The target was peptide chain release factor 1 from Bacteroidota.

Target sequence: MGENQLITKLEGLYHKFEEVSTFITDPAVIADMKRFVKLNKEYHELEQIVNAGKRYKKLLANLSEAKELLDTENDEEMRSMAKAEIDEIEPQIATLEEEIKLLLIHFSISFSHLLQMASIGFYFMLP

Starting minibinder sequence: EVEFSPKQEKALEIAMEIFAEAAKNPDVDLQETAKAFLKELRKRGYSDKDIEEYADKLLDAYLQ

Backbone model:
Amino acid sequence: MGENQLITKLEGLYHKFEEVSTFITDPAVIADMKRFVKLNKEYHELEQIVNAGKRYKKLLANLSEAKELLDTENDEEMRSMAKAEIDEIEPQIATLEEEIKLLLIHFSISFSHLLQMASIGFYFMLP
Amino acid sequence: EVEFSPKQEKALEIAMEIFAEAAKNPDVDLQETAKAFLKELRKRGYSDKDIEEYADKLLDAYLQ
């Protein structure tokens, strides 16, 4: 899964998280215990992914800023500091990308099946 | 709009059997259910890549 695909999926999950967050505060939903329990489970699963995604975007932004400083700064001490920051961030991005990919697989296999089956019927599984 | 390959459709059939039973019992550990599902897929010759592609397709369906 490439960086652009990962970011696109994370953005879709952020939108799902916002939708669920809105529904879970709706008095009509809170009064329906089955609906509320299901949405709470979805909220907590999505929250893990959203939090990791926020960390990922912050690291990417910090990397971009350090690279721009390296490209534009003439002071050798400042350039050395920028290079050191890049060297520190890049391994963290790689580790977090693998963590997020595993979270997405876990969500897809363990929780997304259950949500699709319990909700309104999965297109390919119900006539 | 999301299309599953024949191999992925077979994985969906296996998942329907395993996860539908889990949906009946709120005490069932979904992580253990997922492990059993993945073990069954590997027994049937699904590679790590096959599983990753299947999981990715499921996520695409969820996001539709």

All structures and binding outcomes here came from computation, and none was checked by experiment.

Trial 1 introduced L59A/Y62H/L63P into the binder's third helix, and computed binding went down sharply. Binder Leu59 had rested against target Lys9, Leu13, Leu104 and Phe107, Tyr62 against target Leu13, Lys16 and Phe107 with a hydrogen bond to Glu42, and Leu63 against target Gly12 and Leu13. The variant could not be placed reliably. Lost nonpolar surface and a helix-disrupting proline were plausible, inseparable causes. The starting sequence remained the working design.

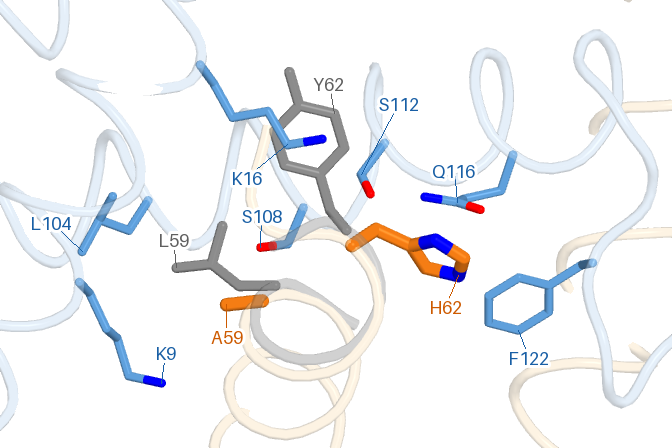
Y62H and L59A laid onto the earlier pose near target Lys9, Lys16 and Leu104, with old side chains gray, new ones orange and target residues blue. Dashes in these pictures mark polar contacts in a single prediction; a bond that most other predictions lack is treated as absent in the text.

In trial 2, L58I/Y62L was predicted to bind far more weakly. Binder Leu58 had contacted target Ser108, and the variant had no dependable binding mode. Leucine at binder position 62 lacked the ring and hydroxyl that had engaged target Phe107 and Glu42, although the β-branched Ile58 may also have fitted the helix poorly. Neither mutation was kept.

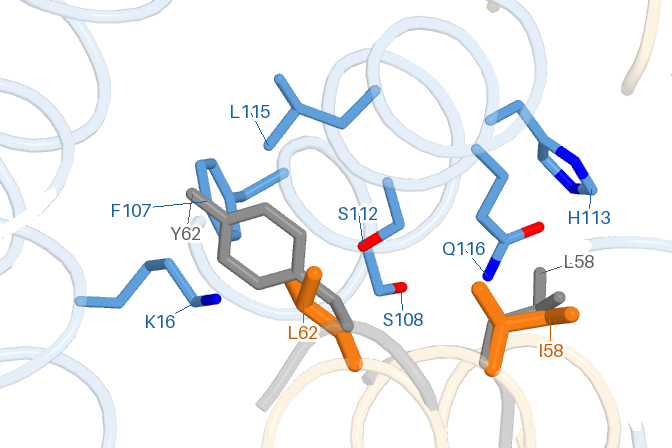
Y62L and L58I near target Lys16, Phe107 and Ser108.

Trial 3, L12N/F19L/L38S, was computed to be unfavorable and was discarded. In the binder's first helix, Asn12 lost leucine's contact with target Phe122 and only grazed target His113, while Leu19 preserved phenylalanine's contact with that histidine. In the second helix, Ser38 hardly reached target Ile109, which leucine had covered. The two polar replacements seemed the likelier causes.

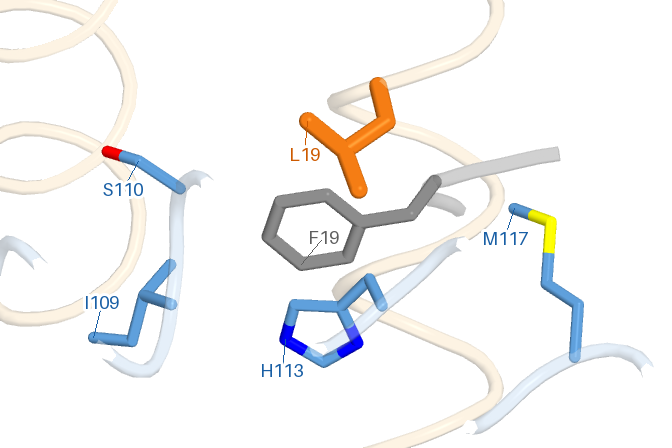
F19L beside target Ile109, Ser110, His113 and Met117.

With Y62W alone in trial 4, computed binding fell steeply, and the mutation was rejected. No trustworthy arrangement replaced the tyrosine's contacts with target Leu13, Lys16, Phe107 and Glu42. Aromatic character was therefore not enough, and the site probably depended on tyrosine's size, its hydroxyl or both.

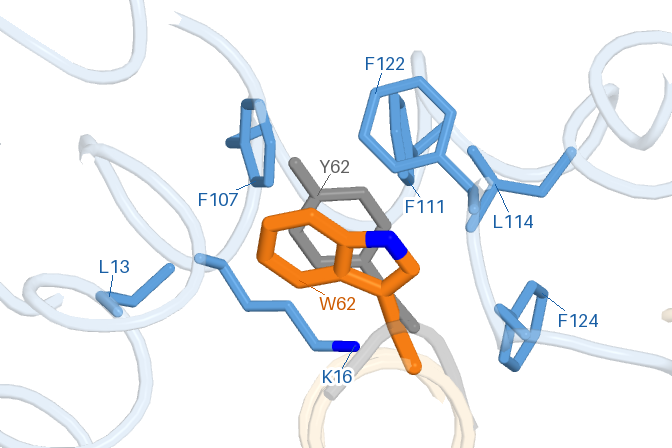
Y62W among target Leu13, Lys16, Phe107 and Phe111.

Trial 5 tested A34V, which left predicted binding essentially unchanged. In the binder's second helix, alanine had contacted target Ser110, whereas the larger valine met target His106 and Ile109. This looked like an even exchange, and the working design stayed as it was.

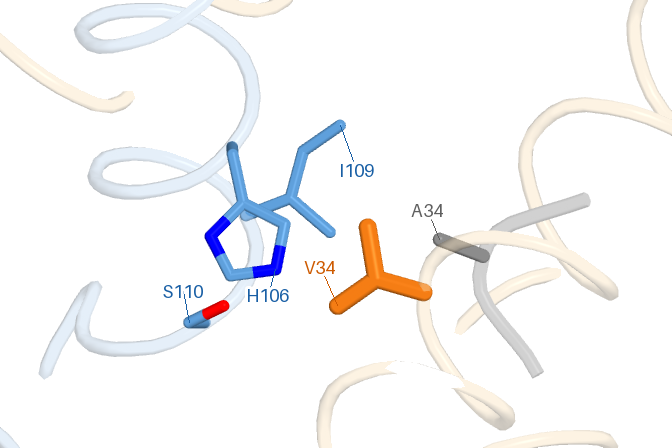
A34V next to target His106, Ile109 and Ser110.

A61R, in trial 6, was computed to be neutral and was not adopted. Alanine in the binder's third helix had only brushed target Phe122. Arginine lay along target Gln116 and hydrogen-bonded to it, and binder Tyr62 gained target Leu115. The new polar contact may have done little more than repay the cost of immobilizing a long, solvated side chain.

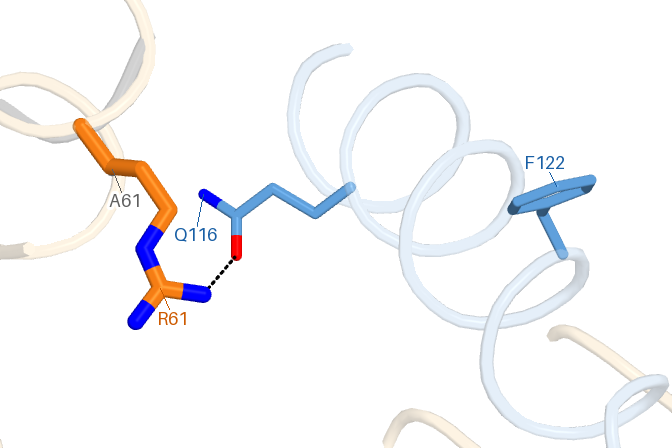
A61R with target Gln116 and Phe122.

The L38A variant of trial 7 was predicted to bind more weakly and was set aside. Alanine lost binder Leu38's contact with target Ile109 and found no other partner. Like the serine in trial 3, it was apparently too short to cover this hydrophobic side chain.

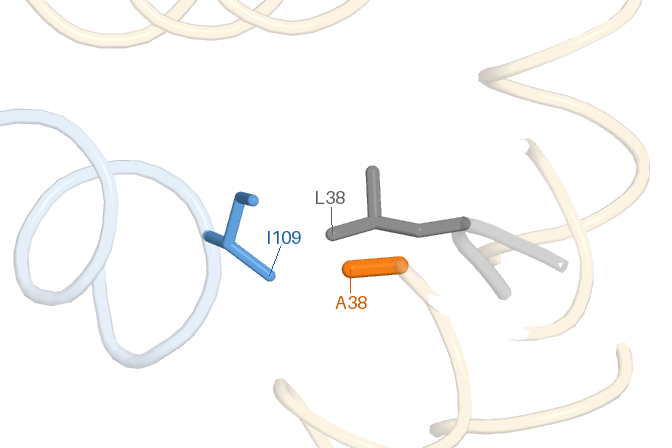
L38A and target Ile109.

In trial 8, F4L/L59P was computed to be strongly unfavorable, and both mutations were dropped. Phe4, in the binder's N-terminal loop, had contacted target Phe124, and binder Leu59 had occupied the patch around target Leu13 and Leu104. The variant's position was uncertain. Proline, which lacks a backbone amide hydrogen, could have distorted the third helix, but F4L may have contributed.

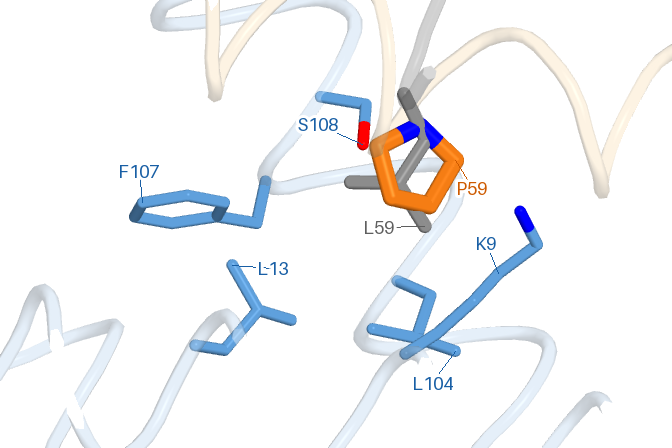
L59P facing target Lys9, Leu13, Leu104 and Phe107.

Trial 9 made the mutation L38F, and computed binding went down. Phenylalanine retained leucine's contact with target Ile109 and added target Ile105, so the contacts did not explain the loss. With both smaller and larger residues disfavored, binder position 38 appeared to require a particular fit, and leucine was retained.

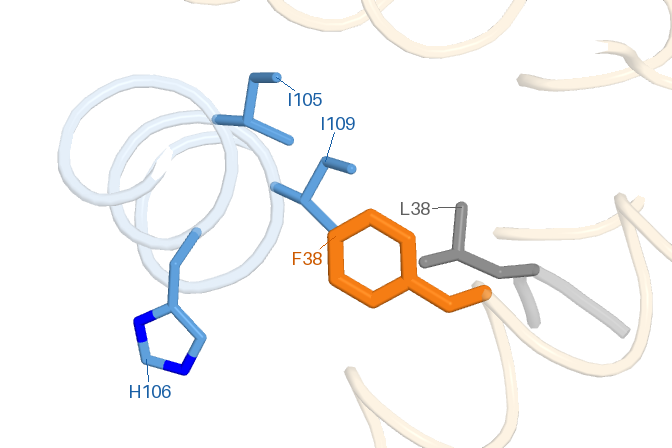
L38F near target Ile105, His106 and Ile109.

Predicted binding held level with M16I in trial 10. Methionine in the binder's first helix had lacked a consistent target partner. Isoleucine reached target Met117, and binder Tyr62 picked up target Leu115, but these nonpolar additions brought no evident benefit and the mutation was not kept.

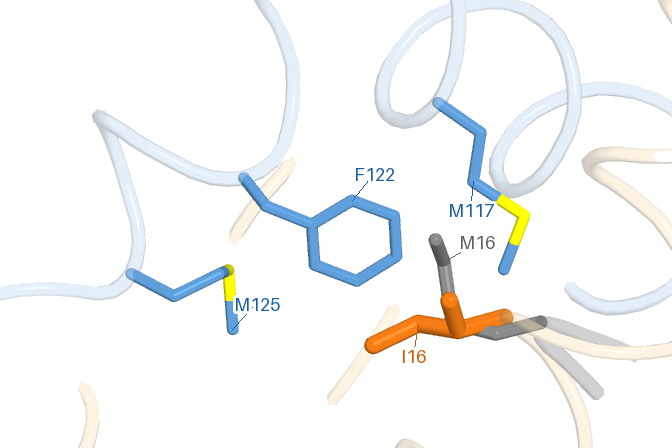
M16I near target Met117, Phe122 and Met125.

Trial 11, D60E, likewise made no appreciable difference to computed binding and was not carried forward. Binder Asp60 had formed a salt bridge with target Lys9. The longer glutamate did not maintain it, while binder Tyr62 again gained target Leu115. The bridge seemed dispensable, perhaps because binder Asp56 also paired with that lysine.

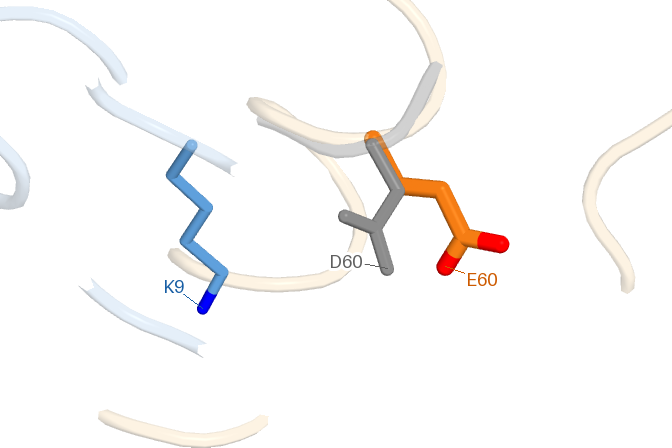
D60E and target Lys9.

For trial 12, F4L/L63F was predicted to bind more weakly, leaving the working design unaltered. The original residues had contacted target Phe124 from the binder's loop and target Gly12 and Leu13 from its third helix. The variant's placement was too doubtful to interpret. A phenyl ring may have been too bulky against the target helix at Gly12, although the loop mutation could also have been responsible.

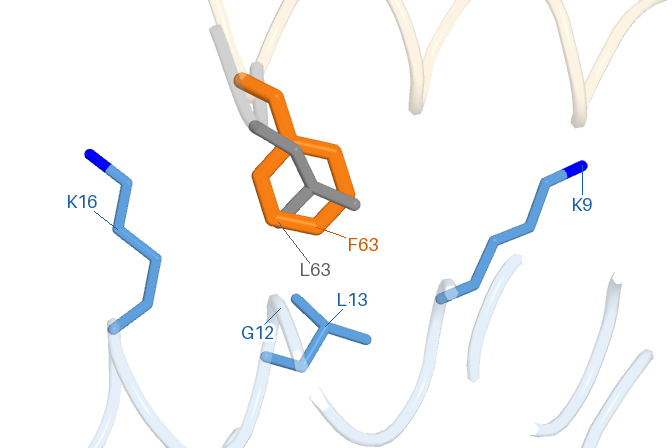
L63F alongside target Lys9, Gly12, Leu13 and Lys16.

Trial 13 combined F4L/Q31H/L59V, and computed binding dropped markedly. Binder Gln31 had only skimmed target His106, whereas Phe4 and Leu59 had made firmer nonpolar contacts. No reliable complex emerged, and the variant was rejected. Valine may have been too short to span target Leu13 and Leu104, but binder Leu59 was never changed alone.

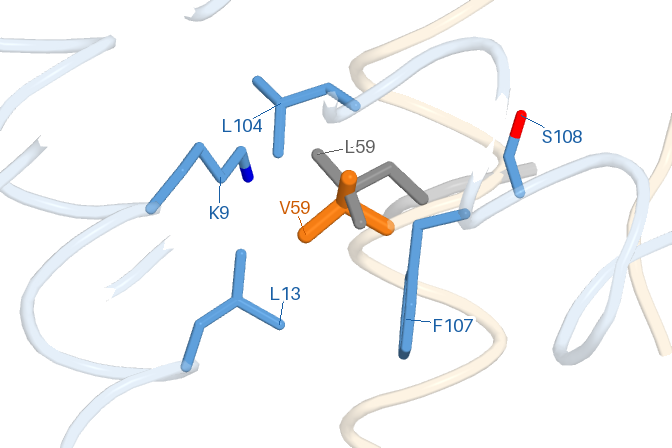
L59V near target Lys9, Leu13, Leu104 and Phe107.

In trial 14, A15G/A34V was predicted to bind more tightly and became the working design. Binder Val34 kept alanine's contact with target Ser110 and added target Ile109. In the first helix, Gly15 lightly touched target His113, where alanine had had no regular partner, and binder Phe19 gained target Leu114. Because A34V alone had been neutral, the gain probably required glycine, alone or with valine. Removing a methyl group may have let the first helix settle closer.

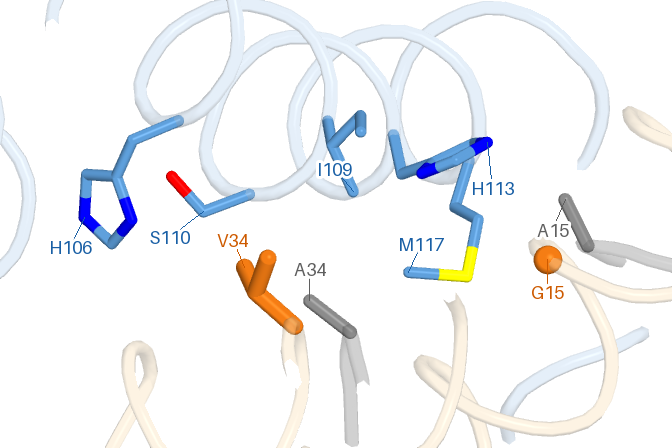
A34V and A15G with target His106, Ile109, Ser110 and His113.

Trial 15 added A20K/F37L/I51V, and computed binding went up substantially, so all three were carried forward. Binder Lys20 lost alanine's marginal contact with target Met117, and position 51 had no lasting target contact before or after. Binder Phe37 had lain against target Ile109 and His113, while leucine only grazed Ile109. The binder also repositioned: its Leu12 met target Ile109, its Met16 met target His113, and its Phe19 exchanged target Ser110, His113 and Leu114 for His106. The gain may have come from this reseating, which could not be assigned to one mutation.

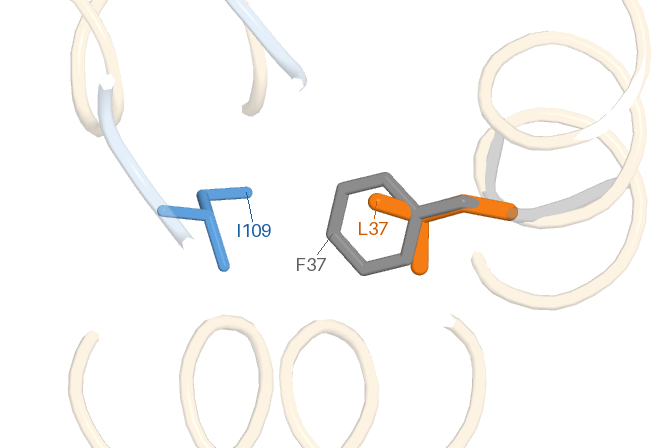
F37L beside target Ile109, with the old binder laid onto the new pose.

F19I was computed to be neither favorable nor unfavorable in trial 16 and was not retained. Isoleucine contacted target His106 and Ile109 just as phenylalanine had, and binder Thr33 gained target His106. In this arrangement, an aliphatic side chain seemed to serve as well as a ring.

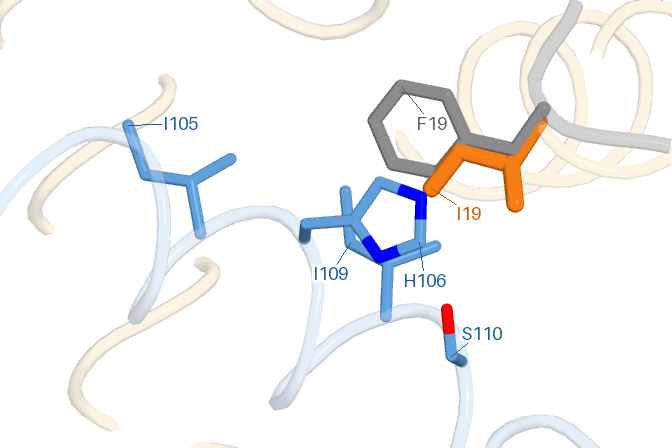
F19I among target Ile105, His106, Ile109 and Ser110.

The Y54F variant of trial 17 was predicted to bind more tightly and replaced the working design. Binder Tyr54, in the third helix, had by then lost its original contact with target Ile109, and phenylalanine made no persistent target contact either. The binding mode nevertheless changed. Binder Phe4 gained target Leu114, and binder Leu12 moved from target Ile109 to Leu114 and Leu115, while binder Met16 left target His113 and binder Phe19 left target His106. Removing the hydroxyl presumably acted indirectly, perhaps through packing between the binder's helices.

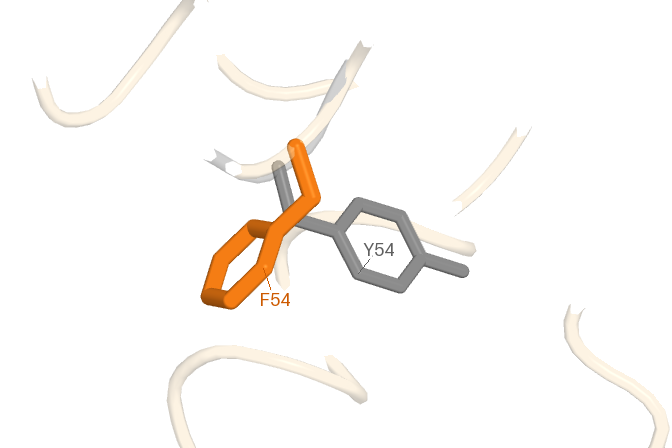
Y54F, with no target residue close enough to be drawn.

Trial 18, Q31L/D56L/L58V, was computed to be unfavorable and was discarded. Binder Leu31 replaced a faint contact with target His106 by contacts with target Glu99, Leu102 and Leu103. Binder Leu56 kept target Met1 and gained Gln5 but forfeited the salt bridge to Lys9. Binder Val58 retained target Ser108 and lost Ile109 and Ser112. As the complex rearranged, binder Phe4 moved from target Leu114 to Ser112, and binder Leu12 from target Leu114 and Leu115 to Ile109 and Ser112. Together, these losses apparently outweighed the new contacts.

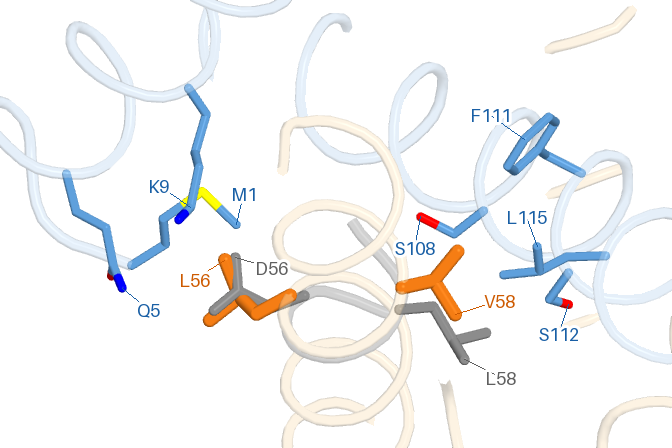
L58V and D56L near target Met1, Gln5, Lys9, Ser108 and Ser112.

In trial 19, E1P/F19Y was predicted to bind much more weakly and was rejected. Proline at the binder's N terminus contacted target Tyr123, where glutamate had had no stable partner. Binder Phe19 had rested against target Ile109 and Leu115, with a backbone hydrogen bond to Ser119. Tyrosine kept only Ile109 of these, contacting target Ser110 and hydrogen-bonding to target His106 instead. Its hydroxyl may have favored a poorer arrangement, although the proline's role was not separated.

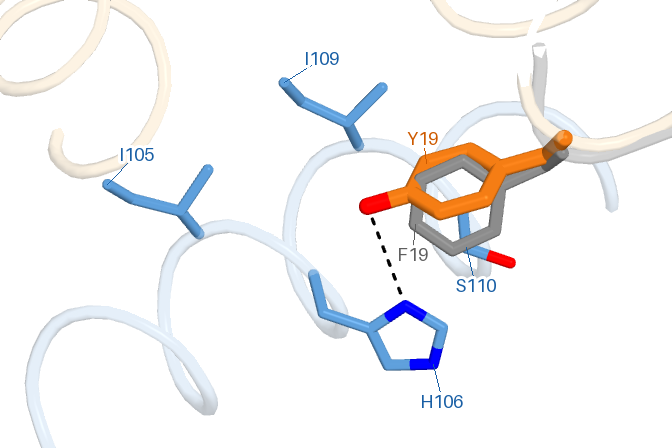
F19Y near target His106, Ile109 and Ser110, with the old binder laid onto the new pose.

The best design overall came from trial 17 and carried A15G/A20K/A34V/F37L/I51V/Y54F. It was predicted to bind far more tightly than the start, with a confidently modelled interface.

Final sequence: EVEFSPKQEKALEIGMEIFKEAAKNPDVDLQETVKALLKELRKRGYSDKDVEEFADKLLDAYLQ

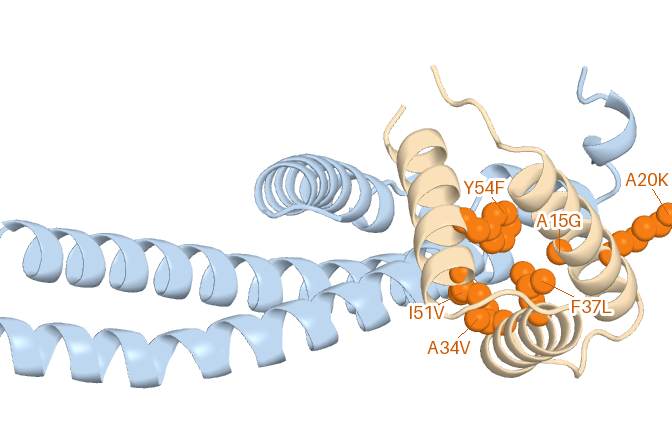
The final complex, with the target pale blue, the binder pale orange and side chains that differ from the start as orange spheres.

The predictions favored a largely hydrophobic interface anchored by the binder's third helix. There, Leu59 and Leu63 covered the patch around target Leu13, Leu58 lay against target Ser108, Ile109 and Ser112, and Tyr62 joined nonpolar contacts at target Phe107 and Phe111 with a hydrogen bond to Glu42. Binder Asp56 and Asp60 paired with target Lys9, though the Asp60 bridge appeared expendable. Target Ile109 was best served by medium aliphatic side chains at binder positions 34, 37 and 38. Binder Phe4, Leu12 and Phe19 supplied nonpolar surface for target Leu114 and Leu115, and binder Met16 and Lys20 reached target Tyr123. Gly15 and Phe54 were favored for what seemed to be indirect effects on fit.

The clearest changes to avoid were tryptophan at binder position 62 and alanine or phenylalanine at 38. Proline in the third helix and replacements of binder Phe4, Leu58, Leu59 or Leu63 were also disfavored, though only tested in combinations. Added contacts alone did not reliably raise computed binding, and the favorable steps preserved the third helix's anchoring residues while changing how the first helix met the target.